# A helical minibinder against a bacterial thiosulfate sulfurtransferase

## The starting design

The starting design is a 63-residue minibinder that lays two helices against a bacterial thiosulfate sulfurtransferase. All structures and effects on binding described here are computed estimates rather than measurements.

Target sequence: MLGMLTLPGPIADVGWLRDHLEHPGLHIADVRWALTGPPGRERYAEGHLPGAIFLDAEKELSSPGEGPGRHPVPTGEKLARILGERGIGDEHAVVAYDDAGGSIAARLWWLFRHYGHGGRCAVLDGGIDAWTDAGLPLSTEVASHAPATWTPRATRDDLVDTATVEASLGGATLLLDARAGERYRGETEPVDPRPGHIPGALSAPWADNLGADGRFRSAGELRGRYAALGVEERPTVVYCGSSLTATHDLLAMELAGIEGASLYEGSWSHWSTDPSRPAATGPEP

Starting binder: MSEKEEIYLEKIEYFESIFEIHEKMAEKLGKNTSEEDRERFLKNFKALLDLYIEVVEEYLESR

Folding the sequences together gives this model.
């Protein structure tokens, strides 16, 4: 039948996407989301990459109220229904984009990997801003694609719960906190009930995976970053506020050629709901 | 209800779920909770209210 489109890697640049925009095996997913400011669906309506569909990071790429924390991972069955209804099937490649450094788009990349579709989703390097900065047009036309079948495959063993993280404290597991440093140190906490971080966790803000131009750092730079944190020597778990943006660190590790790290699903949003769980503040683990 | 209005109401509903998390934390606080932990809880709750006010202002400005 149709040959499957091969993505250039976990990230795709604007030039690659521009050159493949009309390819029938490619779908583009707008996953813009932010806690404040215009909702992503409104931003999509105002302008999006030509042919892009919208996926709601909170309601569709998460299952709020049905698992731990603010953005529990959806089941493969739910994700399959959402993707299929938008026309994304097993034969398609997907490029996801946001306006937040890839930190929300990486969630879709991670979900594809988690459900056995590794290599079928890439994040647009530089997001929608890189597209418009290159002088490329946006569309206001709501994309409509024939429904397709997306089939969850063997689930990867890369998701851990609060009980697992609790049991790991003081042991061999390396915890990385992908949140901004001021949240790690407990200087600000706008949404979760306690400030600070999980004791022993190292600060690894996802924003530091990007250069000044908003693009991912080189594979060599990223390898150096994560090697300095000890990722190559210890089983590693990454968390953030709610497990959306922690996927950016996981994507960066893949760019660096580092495998085997897991996502803490509940992240700080679940950890912080029980005052009996320990919390640290300040710059130290 | 307009499509735009519905989108903003969904964002407000999201904040309602965050308030529920804070209510669960408050249920676990008791007379044995340190003054420091109670002050941290209140500080965080005030920050959440400030964000909620921002969301409501965005909704009003969008009308």

Binder helix 1 makes most of the contacts. Its early turns meet the target's Leu35–Pro39 loop, Arg41 and Glu42, its middle lies against target Arg70, and its far end reaches target Pro193 and Pro275. Helix 2 touches the target's Glu189–Pro195 loop and Gly37. Each mutant is made from, and compared with, the best design so far, called the parent.

## Tyr8Leu

Leucine in place of Tyr8 gives a worse predicted binder. The tyrosine packs against target Pro39 and Glu42 and hydrogen-bonds to the glutamate. Leucine is shorter and cannot make that bond, which may matter, but the mutant has no reliable pose to confirm it. The parent stays.

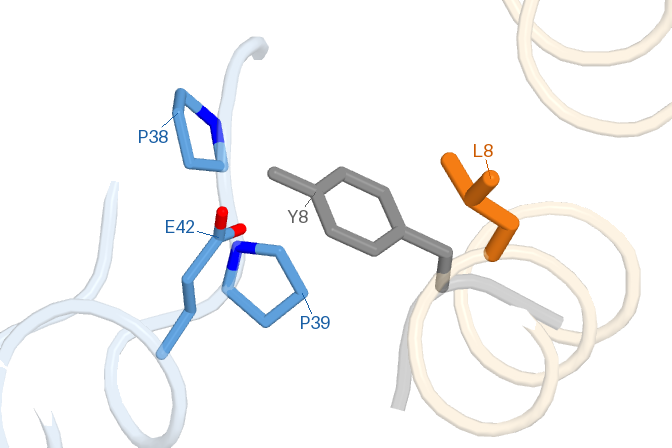
Leucine in place of binder Tyr8 near target Pro38, Pro39 and Glu42, with the old side chain gray, the new one orange and target residues blue. Here and below, any dashes link polar atoms that lie close in one sampled model; the text goes by what most predictions agree on, which may be fewer bonds.

## Lys11Arg, Tyr14Met and Glu58Lys

With arginine in place of Lys11, methionine in place of Tyr14 and lysine in place of binder Glu58, the predicted interaction is essentially unaffected. Arg11 keeps the lysine's hydrogen bonds to the backbone of target Leu35 and Gly37, adds one to Ala34, and reaches Pro39. Met14 loses the tyrosine's hydrogen bonds to target Arg70 and His71, while Lys58 gives up target Gly37 without finding a steady partner. Gains and losses may cancel, and none of these mutations is kept.

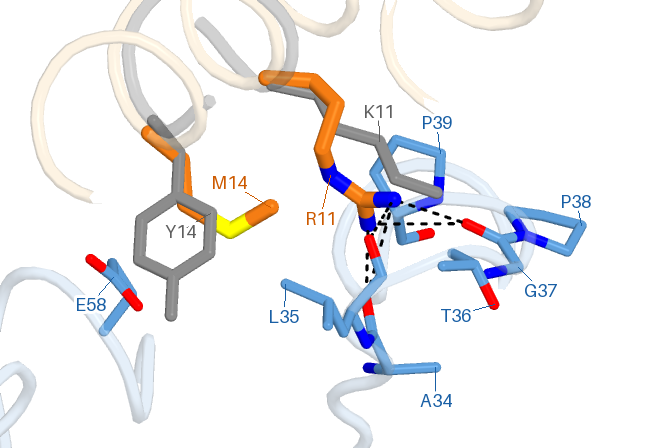
Arginine in place of binder Lys11 and methionine in place of Tyr14, with target Ala34–Pro39 and Glu58.

## Leu51Met

The mutant with methionine in place of Leu51 is predicted to engage the target less strongly than the parent. Leucine rests against target Pro190. Flexible methionine may fit there less well, although its placement is too uncertain to tell. Leu51 remains.

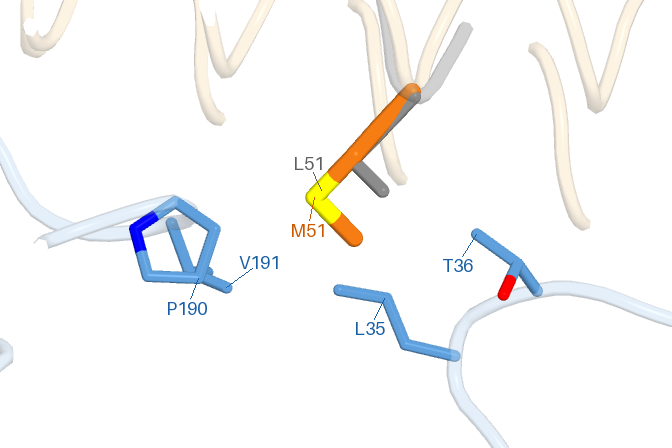
Methionine in place of binder Leu51, with target Leu35, Thr36, Pro190 and Val191.

## Lys11Arg

Arginine in place of Lys11, now alone, makes a better predicted binder. It again adds a hydrogen bond to the backbone of target Ala34, and it packs on Leu35 and Pro39 as well as Thr36. Its broad guanidinium group can donate to several backbone carbonyls at once, which plausibly suits this loop. The earlier accompanying mutations probably offset this benefit. This mutant becomes the parent.

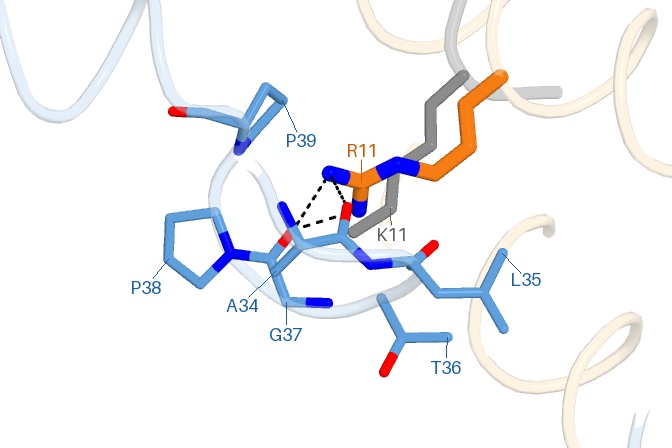
Arginine in place of binder Lys11 beside the target's Ala34–Pro39 loop.

## Glu54Arg

Predicted binding is about the same with arginine in place of Glu54. Both side chains pack against target Thr36, suggesting that this contact depends little on charge. The parent keeps its glutamate.

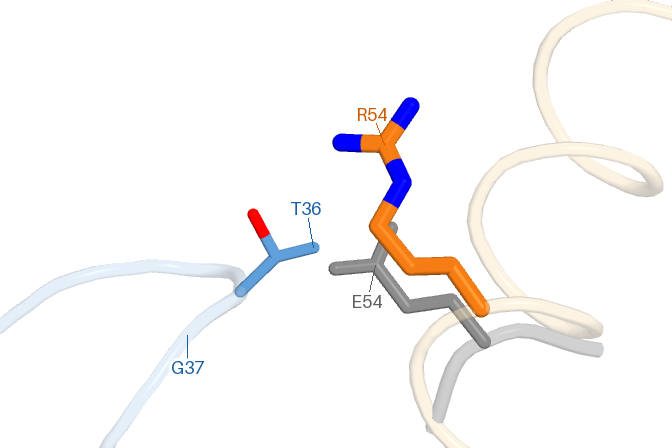
Arginine in place of binder Glu54, with target Thr36 and Gly37.

## His22Arg, Lys28Val and Arg40Gly

With arginine in place of His22, valine in place of Lys28 and glycine in place of Arg40, the binder is expected to engage the target far less strongly. In the parent, His22 packs on target Asp192 and Pro193, Lys28 bonds to the Thr273 backbone and touches Pro275, and Arg40 lies on Pro195. The mutant finds no dependable position, so the loss cannot be assigned to any one mutation. The set is dropped.

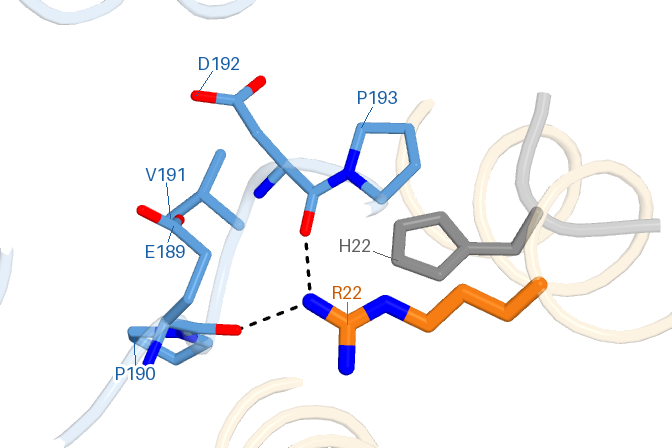
Arginine in place of binder His22 beside target Glu189–Pro193.

## Phe41Trp

Tryptophan in place of Phe41 yields a worse predicted binder. Phenylalanine only grazes target Pro193, and tryptophan makes no lasting target contact. Binder His22 also loses its packing on target Asp192, so the larger ring may disturb its neighbours. Phe41 stays.

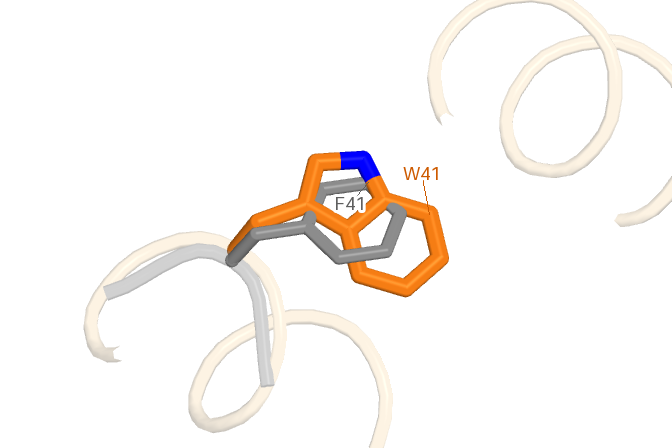
Tryptophan in place of binder Phe41, with the old binder laid onto the new pose and no target residue near enough to draw.

## Ile18Tyr, Lys28Leu and Asn44Met

With tyrosine in place of Ile18, leucine in place of Lys28 and methionine in place of Asn44, the modelled interaction suffers badly. The original residues contact target Arg70, Thr273 and Pro275, and Glu189, respectively. Crowding or the loss of lysine's hydrogen bond could contribute, but no trustworthy pose emerges to distinguish them. The parent stands.

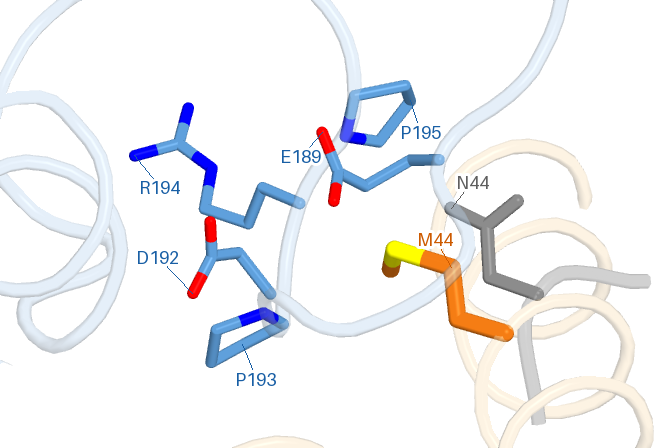
Methionine in place of binder Asn44, with target Glu189 and Asp192–Pro195.

## Ile7Val and Ile18Lys

The mutant with valine in place of Ile7 and lysine in place of Ile18 is predicted to bind far more weakly than the parent. Ile7 packs on target Pro39 and Arg41, and Ile18 on Arg70. Valine offers less surface, and lysine could bring a positive charge near that arginine. Both explanations are tentative because the binding geometry is unresolved, and neither mutation is kept.

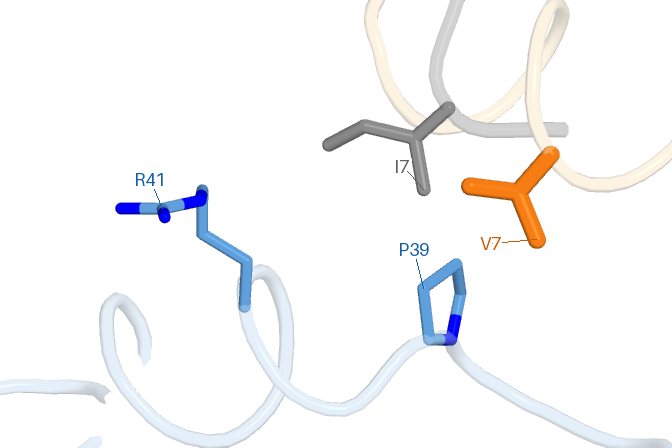
Valine in place of binder Ile7, with target Pro39 and Arg41.

## Arg11Trp

Tryptophan in place of Arg11 brings no appreciable change in predicted binding. It hydrogen-bonds to the backbone of target Thr36 and Gly37 and packs along Thr36–Pro39, giving up arginine's bonds to Ala34 and Leu35. Binder Tyr8 meanwhile loses its hydrogen bond to target Glu42. A large hydrogen-bond donor that reaches Pro39 seems to serve here, whether charged or not. Arg11 remains.

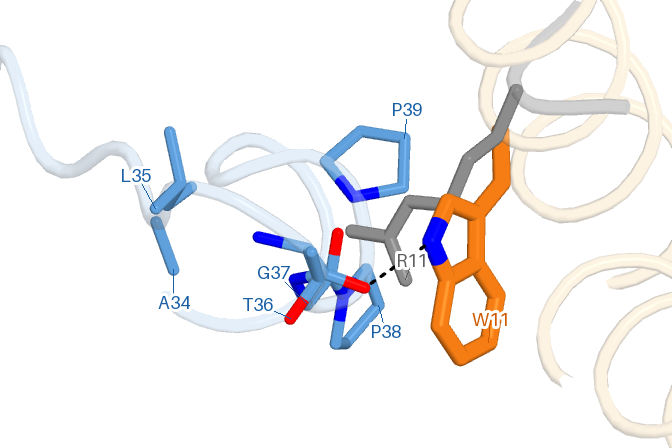
Tryptophan in place of binder Arg11 beside target Ala34–Pro39.

## Asn44Ala

The predicted interaction benefits from alanine in place of Asn44. The parent's asparagine packs on target Glu189, whereas alanine sits against Pro193. Binder Phe41 now packs on that proline too, and Ile21 meets target Arg70. A small, helix-favoring side chain may let the binder settle more snugly against the loop. This mutant becomes the parent.

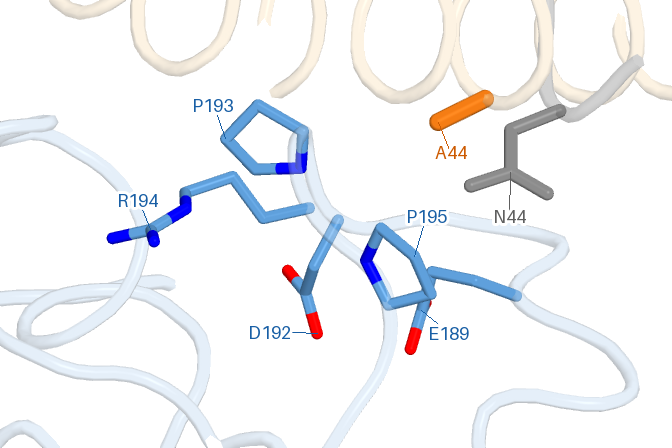
Alanine in place of binder Asn44, with target Glu189 and Asp192–Pro195.

## Leu29Met and Arg40Gly

With methionine in place of Leu29 and glycine in place of Arg40, the binder is predicted to engage the target more strongly. The mutated residues' own contacts do not explain this, since Met29 loses leucine's packing on target Pro275 and Gly40 only brushes Pro195.

Elsewhere, binder Asp37 and Glu10 gain salt bridges to target Arg194 and Arg41, and binder Lys43 bonds to the target's Gly186 backbone. Removing Arg40 might free Asp37 to pair with the target, but neither mutation is tested alone. Both are carried forward.

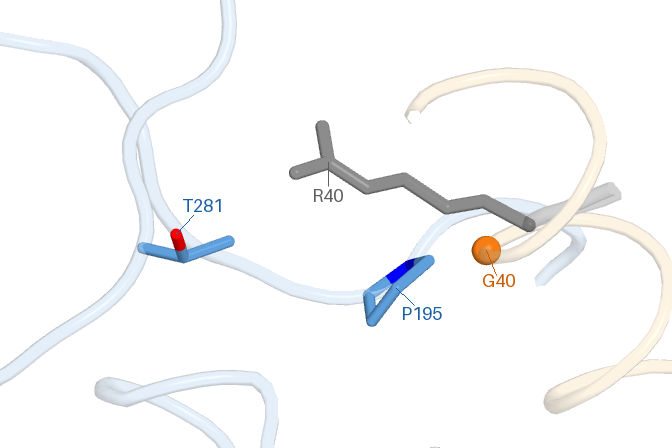
Glycine in place of binder Arg40, with target Pro195 and Thr281.

## Glu10Trp, Phe41Met and Ala47Met

Tryptophan in place of Glu10, methionine in place of Phe41 and methionine in place of Ala47 together give a far worse predicted binder. Trp10 trades salt bridges with target Arg41 and Lys59 for packing on Lys59, and Met41 has only a glancing contact with target Pro193. Met47 packs more extensively than alanine, along target Thr188–Pro190, so added contact alone is evidently insufficient. The lost charge pairs are a plausible cause, though unproven. The parent is retained.

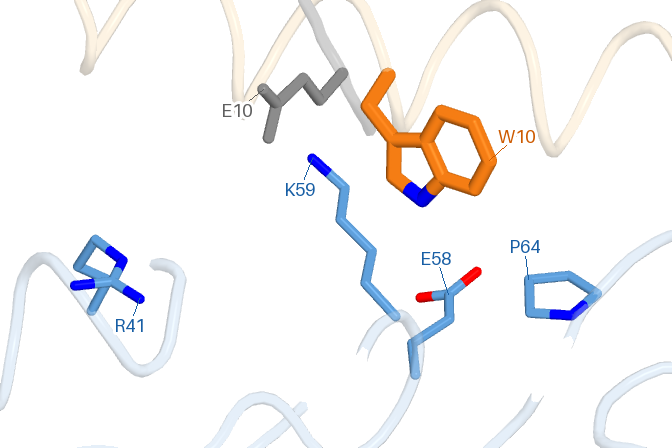
Tryptophan in place of binder Glu10, with target Arg41, Glu58, Lys59 and Pro64.

## Ile7Phe, Met25Phe and Glu58Lys

With phenylalanine in place of Ile7, phenylalanine in place of Met25 and lysine in place of binder Glu58, the computed interaction benefits. Phe7 keeps target Pro39 and exchanges Arg41 for Gly37. Phe25 retains methionine's contacts with target Pro193, Arg194 and Thr273–Pro275, and adds Ser272. Lys58 bonds to the backbone of target Thr36, where the glutamate bonded to Gly37.

Binder Arg11 also gains a salt bridge to target Glu58, while binder Tyr8 loses target Glu42. Aromatic rings often pack well on prolines, but the credit belongs to the whole set, which is kept.

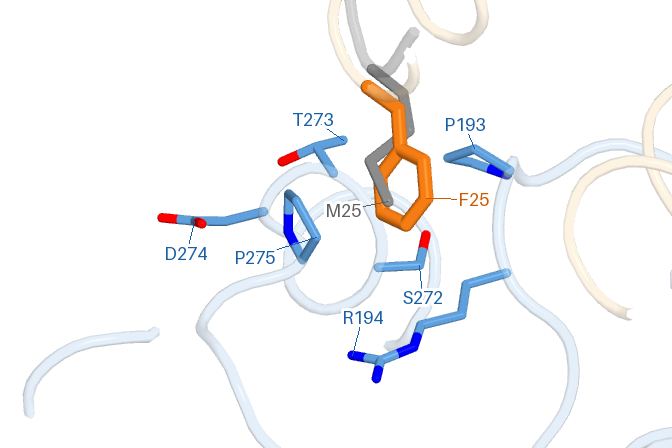
Phenylalanine in place of binder Met25, with target Pro193, Arg194 and Ser272–Pro275.

## The best design

This last mutant is the best overall, with a confidently modelled interface and far better predicted binding than the start. It carries Phe7, Arg11, Phe25, Met29, Gly40, Ala44 and Lys58.

Final binder: MSEKEEFYLERIEYFESIFEIHEKFAEKMGKNTSEEDREGFLKAFKALLDLYIEVVEKYLESR

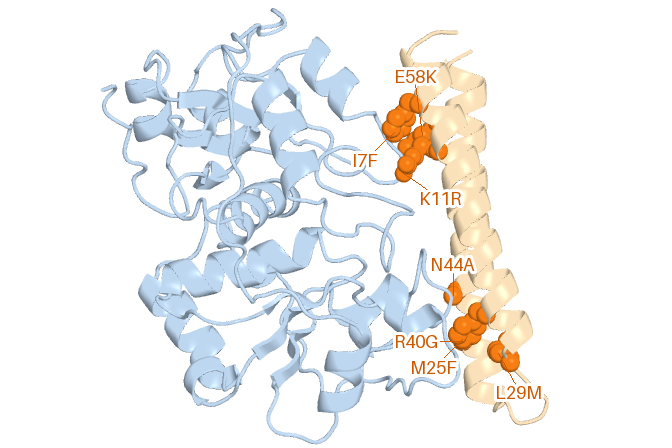
The whole final complex, with the target pale blue, the binder pale orange and side chains that differ from the start as orange spheres.

## What this target wants

At the target's Ala34–Pro39 loop, the predictions favor a large hydrogen-bond donor at binder position 11, with arginine and tryptophan about equal. Phe7, Tyr14 and Phe15 supply packing around it. At target Pro193 and Pro275, they favor a small residue at binder position 44, and the best design surrounds these prolines with Ile21, His22, Phe25, Lys28, Met29 and Phe41. Binder Lys4, Glu10 and Asp37 complement target Glu42, Lys59 and Arg194.

The predictions disfavor leucine at binder position 8, tryptophan at 41 and methionine at 51. Replacing Glu10, Ile18, His22 or Lys28 also deserves caution, although those large predicted losses all come from combined mutations.